# Designing a minibinder for a Campylobacter DUF4376 protein

The target is the DUF4376 domain-containing protein from Campylobacter sp. RM16192.

Target sequence: MKYYNTKTKETIWENHIETKKGIFFLDSLTKEQREEFSLIPIVENKALEQPKDKYQYIKTTTEETEEAYIITEEIADVDIEMAKSIKLEELKKIRESKIAEPLNNVDVRNEKDIDNLDGSIRYFESLTTTGKIKWTMSDDTDKEMTKAELEEILKNYALRKALIFSQYQAYKTQVSSASSIDAIKAIVWG

Starting binder, 64 residues: MEFDFSNSPFPYKYRIYYEVAKEIKEEGNGSPEARAKVRGLINATKELEGSEELIEAKEDLLKQ

A model of the two together, with the target as the first chain:
């Protein structure tokens, strides 16, 4: 049995309390001792189900009565602004995933991969001659790459970003204009 | 195709973004699709805000 202290407004997590008179185990308290220590039982009305998706949460309310501290759980929808935020984060993750796909068997996963591509192109610029560099491809094979081939990768990466970010902005506008959680949930990339 | 990055107003690893945005704008001939793509690329470089030269370059790309 868990107890709530009506003087301190705290839940007792331990199975005992320490008092001036000593240590008392909560399961062994008399009614008179519970009154002396300002303890009332905690009654939990737990939710029987879980949130169906991230647009729901368990809402907890509490009520202190003379006989019990009542904790009630219920399933509630998030408010519409939270729903918009949730959808935008989902869309951002999809945006990043689409950008990070291999490009013509070249890894473009993150800024480090892009830095390596740009750094190799800058190396060729410093040489004033043409040449090739061994590149470890996305499938772990090796390919001899020219400056022009590396530039083509970066060009296509920039084109990919241009398209994907333009699509994201269009979805962001749809999210902003939505007037219900159901409308927000219906916005899907694709 | 090769690009000449020596005069790019975009720094370092974003030089190609500027050249690609220029191509999209020129080839798009003012179309709504081309403008959306250019704006998309500008948004992808959001961390580059602050420099007067960079701000001007981004604004020039977004002109019709």

Every structure and outcome here is a computed prediction, and none comes from a measurement.

## Design 1

Q: What happens when the starting binder's first helix changes from Y to D at position 17 and E to K at position 23?

A: The pair is predicted to be strongly deleterious, with no reliable binding pose. Binder Y17 normally rests against target Y157, A158 and K161, hydrogen-bonding to K161, while binder E23 pairs with target K155. Losing the ring or placing lysine beside lysine could each be responsible.

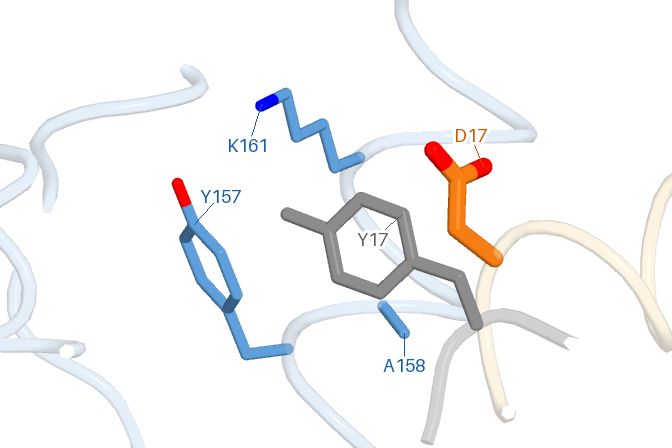
Y to D at position 17 near target Y157, A158 and K161, with the old side chain gray, the new one orange and target residues blue. Each close-up shows one of several predicted models, with close polar atoms joined by dashes; the description keeps to bonds found in a majority of the models.

## Design 2

Q: What about K to N at position 13 and E to N at position 23?

A: Predicted binding is far weaker, and the complex is uncertain. In the current lead, K13 forms salt bridges with target E111 and D115, and E23 with target K155. Uncharged asparagine can preserve none of these, a plausible cause.

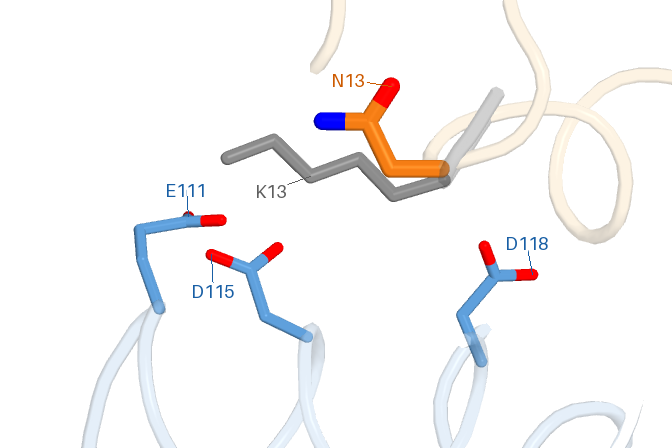
K to N at position 13, overlaid on the earlier pose, near target E111, D115 and D118.

## Design 3

Q: How does the first helix respond to Y to V at position 12 and K to R at position 13?

A: The pair is predicted to be beneficial, and this becomes the current lead. V12 keeps the tyrosine's contact with target R122 and adds I121. R13 bridges to target D115 and D118 instead of E111 and D115, and touches I114. Both positions gain backbone hydrogen bonds to D118, and binder R15 now pairs with target E151. The smaller valine may let the helix settle closer, though neither mutation is tested alone.

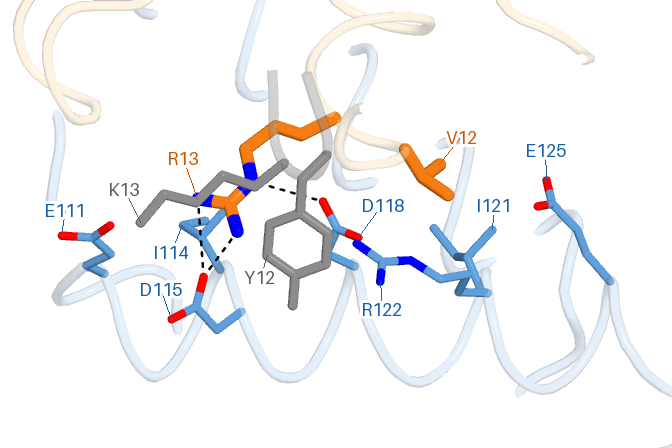
Y to V at position 12 and K to R at position 13, near target D115, D118, I121 and R122.

## Design 4

Q: What follows from R to H at position 15, Y to W at position 17 and E to Q at position 47?

A: Predicted binding is much weaker, with no dependable pose. Histidine, mostly uncharged, is a poor substitute for R15's salt bridges with target E125 and E151. Tryptophan may be too bulky against target A158. Binder E47, in the second helix, has no stable contact to lose at this stage.

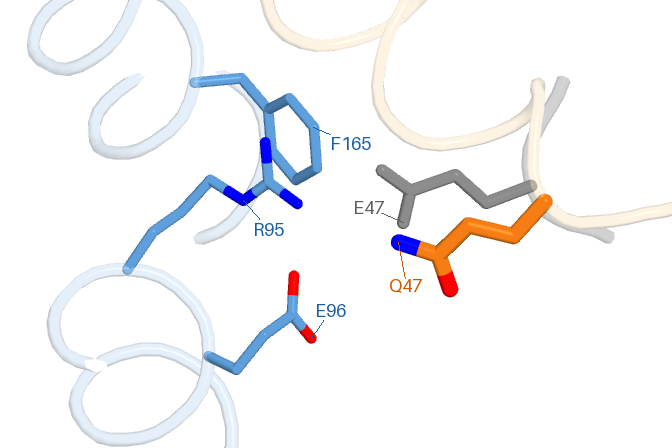
E to Q at position 47, overlaid on the earlier pose, near target R95, E96 and F165.

## Design 5

Q: What is the effect of R to W at position 13, I to L at position 24 and G to R at position 40?

A: The set is predicted to be highly deleterious, leaving the binder's placement unresolved. Tryptophan gives up R13's bridges to target D115 and D118, and leucine reshapes the contact with target L159. Binder G40 only grazes target A162, F165 and S166, but arginine may not fit there.

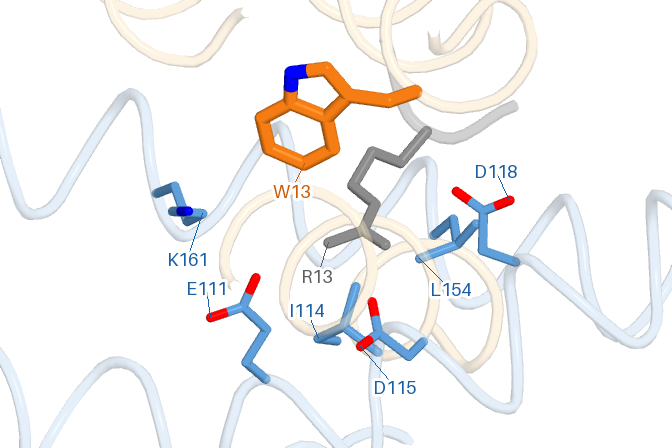
R to W at position 13, overlaid on the earlier pose, near target I114, D115 and D118.

## Design 6

Q: How does the binder fare with F to R at position 10, N to A at position 43 and L to Q at position 48?

A: Predicted binding is stronger, making this the current lead. Neither F10, in the loop before the first helix, nor L48, in the second helix, has a lasting target contact beforehand. Now R10 makes a backbone hydrogen bond with target R122, and Q48 hydrogen-bonds to target K161, which also pairs with binder E49. A43 nestles against target F165, which asparagine only brushes. These gains appear to outweigh some lost packing, including binder L41 against target A158.

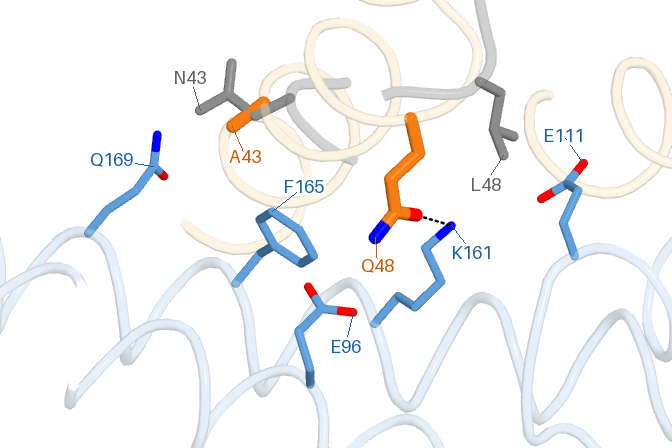
N to A at position 43 and L to Q at position 48, near target K161, F165 and Q169.

## Design 7

Q: What do I to K at position 16, V to L at position 20 and E to K at position 23 do?

A: They are predicted to be severely deleterious, and no trustworthy pose emerges. Binder I16 and V20 form a hydrophobic strip over target L154, K155, A158 and L159. The new lysines would put positive charge near K155, and leucine may crowd the strip.

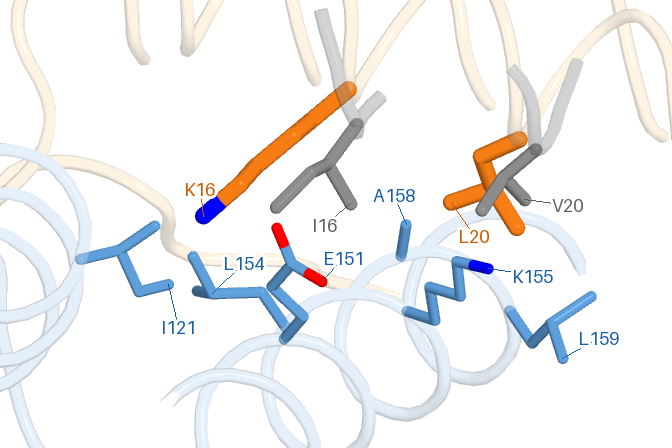
I to K at position 16 and V to L at position 20, overlaid on the earlier pose, near target L154, K155, A158 and L159.

## Design 8

Q: What comes of R to I at position 13 and K to L at position 25?

A: This design is predicted to bind more strongly and becomes the current lead. I13 packs against target I114 and L154 and retains the backbone bond to D118. The old arginine's salt bridges disappear, but binder R10 takes over those with target E111 and D115. Position 13 thus seems able to use a hydrophobic patch while a neighbor supplies the charge. Position 25 stays off the interface, so any contribution from it is unexplained.

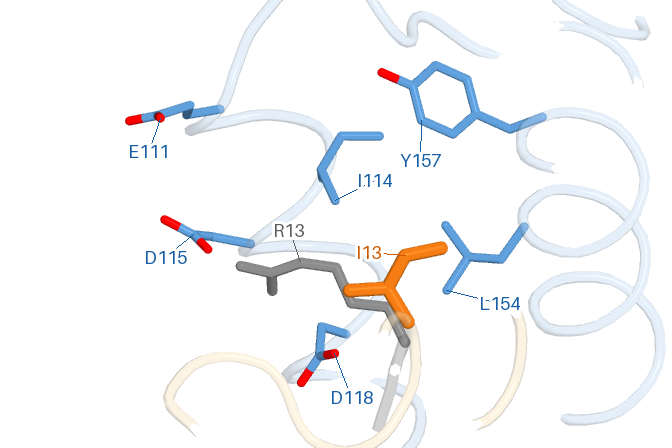
R to I at position 13, near target E111, I114, D115, D118 and L154.

## Design 9

Q: What happens with F to Y at position 3 and K to A at position 37?

A: Predicted binding is far weaker, without a credible pose. Loop residue F3 has no persistent target contact in the current lead. K37, in the second helix, lies against target A162 and L163, probably through its long hydrocarbon stem, which alanine lacks.

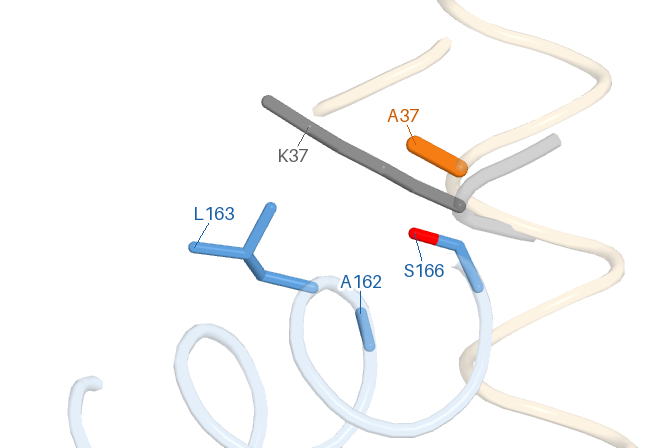
K to A at position 37, overlaid on the earlier pose, near target A162, L163 and S166.

## Design 10

Q: And E to N at position 2 with K to A at position 37?

A: This too is predicted to be strongly deleterious, with the pose again uncertain. Loop residue E2 does not steadily touch the target, so suspicion falls on the shared mutation and its lost packing against target A162 and L163.

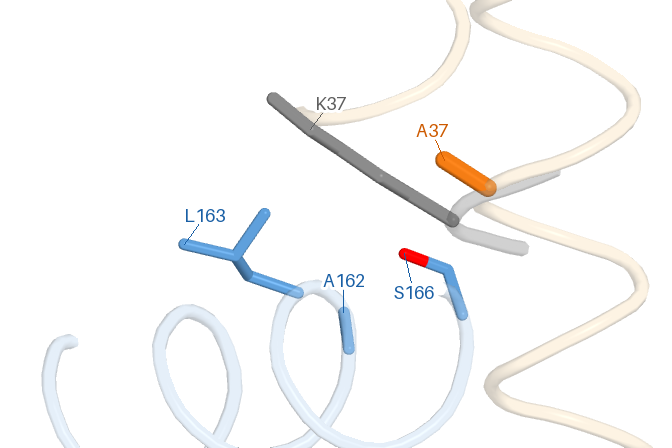
K to A at position 37 beside target A162, L163 and S166, overlaid on the earlier pose.

## Design 11

Q: What results from I to V at position 13 and Q to Y at position 48?

A: The pair is predicted to be neutral, so the current lead stays. V13 still reaches target I114 and L154. Y48 trades glutamine's hydrogen bond with target K161 for one with E96, and lies against E111, K161 and F165. Binder Y17 meanwhile loses K161, and binder K37 loses L163, so gains and losses may cancel.

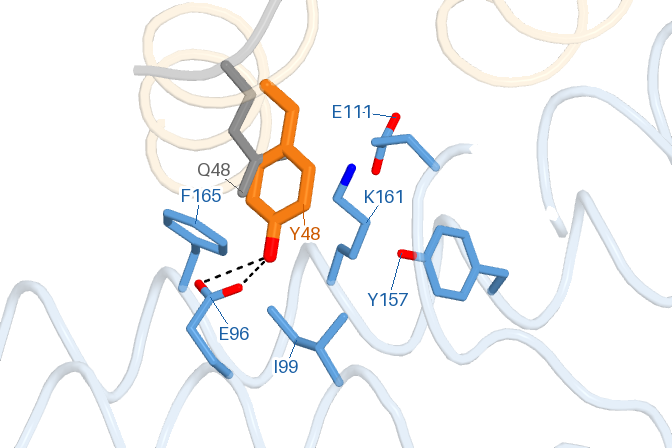
Q to Y at position 48, near target E96, E111, K161 and F165.

## Design 12

Q: How does the second helix take A to L at position 44 and E to D at position 49?

A: Predicted binding is much weaker. L44 still touches target F165, but the shorter D49 loses the salt bridge to target K161. Binder V20, I24 and K37 also lose contact with target K155, L159 and A162, respectively, suggesting that the larger leucine may wedge the binder away.

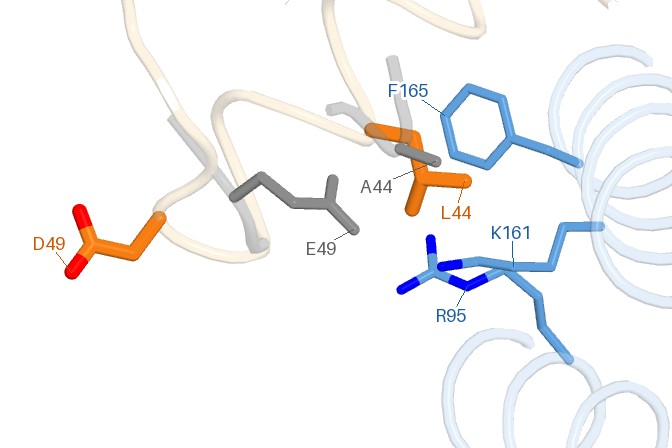
A to L at position 44 and E to D at position 49, near target R95, K161 and F165.

## Design 13

Q: What about R to H at position 15, K to W at position 37 and A to D at position 44?

A: The combination is predicted to be highly deleterious and yields no convincing pose. It threatens R15's bridges to target E125 and E151, puts a rigid ring by target A162 and L163, and sets a charge against target F165. Any of these could matter.

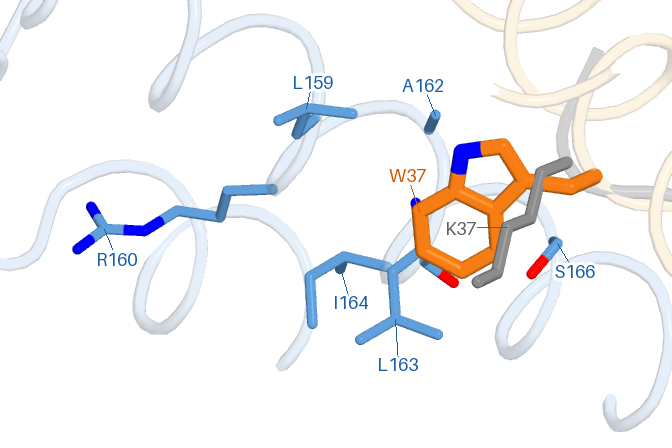
K to W at position 37, overlaid on the earlier pose, near target L159, A162 and L163.

## Design 14

Q: What follows from K to Q at position 22, K to A at position 37 and T to S at position 45?

A: Predicted binding is far weaker, and the binder adopts a different pose. Positions 22 and 45 make no steady contact before or after, whereas A37 loses target A162 and L163. This again implicates the loss of K37, though it is never mutated alone.

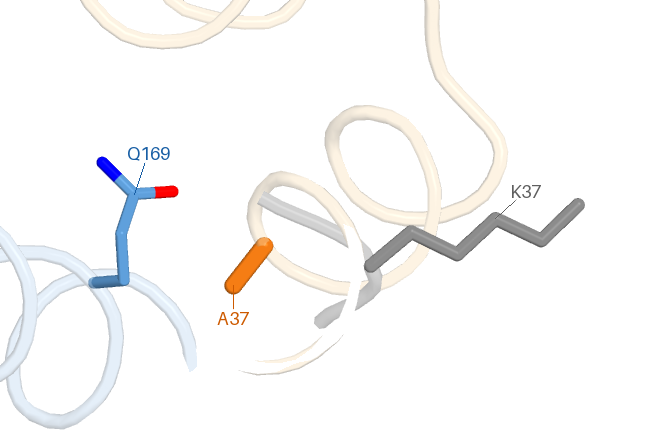
K to A at position 37 near target Q169, with the binders superimposed.

## Design 15

Q: What is the effect of Y to F at position 17 and A to I at position 36?

A: The pair is predicted to be deleterious. F17 packs against target Y157 and A158 but, lacking a hydroxyl, loses the hydrogen bond to K161. Position 36 only skims target S166 either way, although neighboring binder K37 loses A162 and L163. Either mutation could contribute.

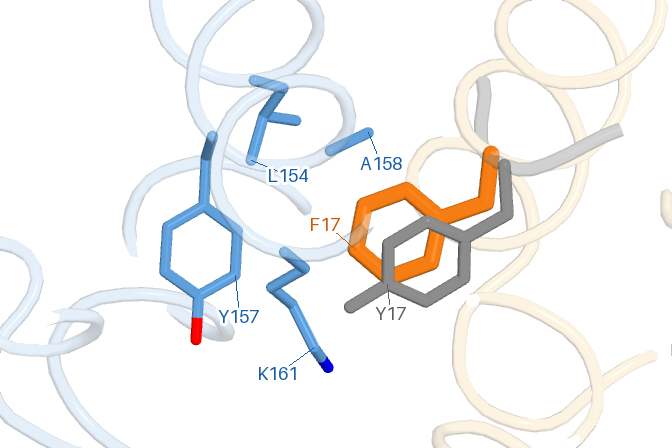
Y to F at position 17, near target Y157, A158 and K161.

## What this target wants

The best is design 8, which carries the mutations of designs 3 and 6 and is predicted to bind far more strongly than the start, with a confidently modelled interface.

Final sequence: MEFDFSNSPRPVIYRIYYEVAKEILEEGNGSPEARAKVRGLIAATKEQEGSEELIEAKEDLLKQ

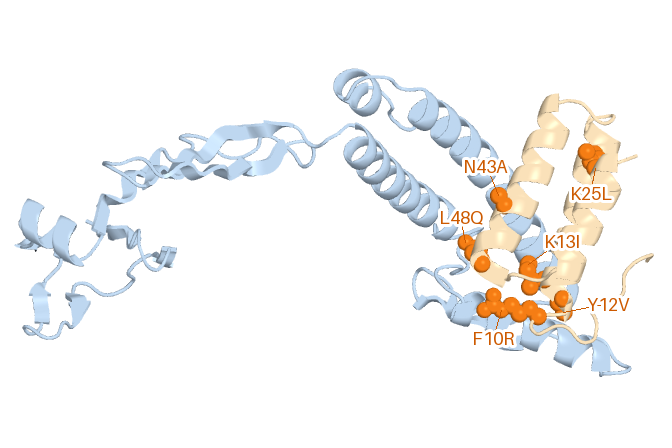
The final complex, with the target pale blue, the binder pale orange and side chains that differ from the start as orange spheres.

The predictions favor a hydrophobic core along the binder's first helix. V12 and isoleucine or valine at 13 cover target I114, I121 and L154, with backbone bonds to D118. Binder I16, V20 and I24 continue the strip across target L154, A158 and L159.

Around it, they favor complementary charges: binder R10 for target E111 and D115, R15 for E125 and E151, and E23 for K155. Target K161 is met by the polar groups of binder Y17, Q48 and E49. The second helix appears to need long, flexible K37 against target A162 and L163, and a small A44 against F165.

The predictions argue against replacing binder R15, Y17 or K37, placing positive charge near target K155, enlarging positions 40 or 44, and shortening E49. These cautions are inferences, since every design combines mutations.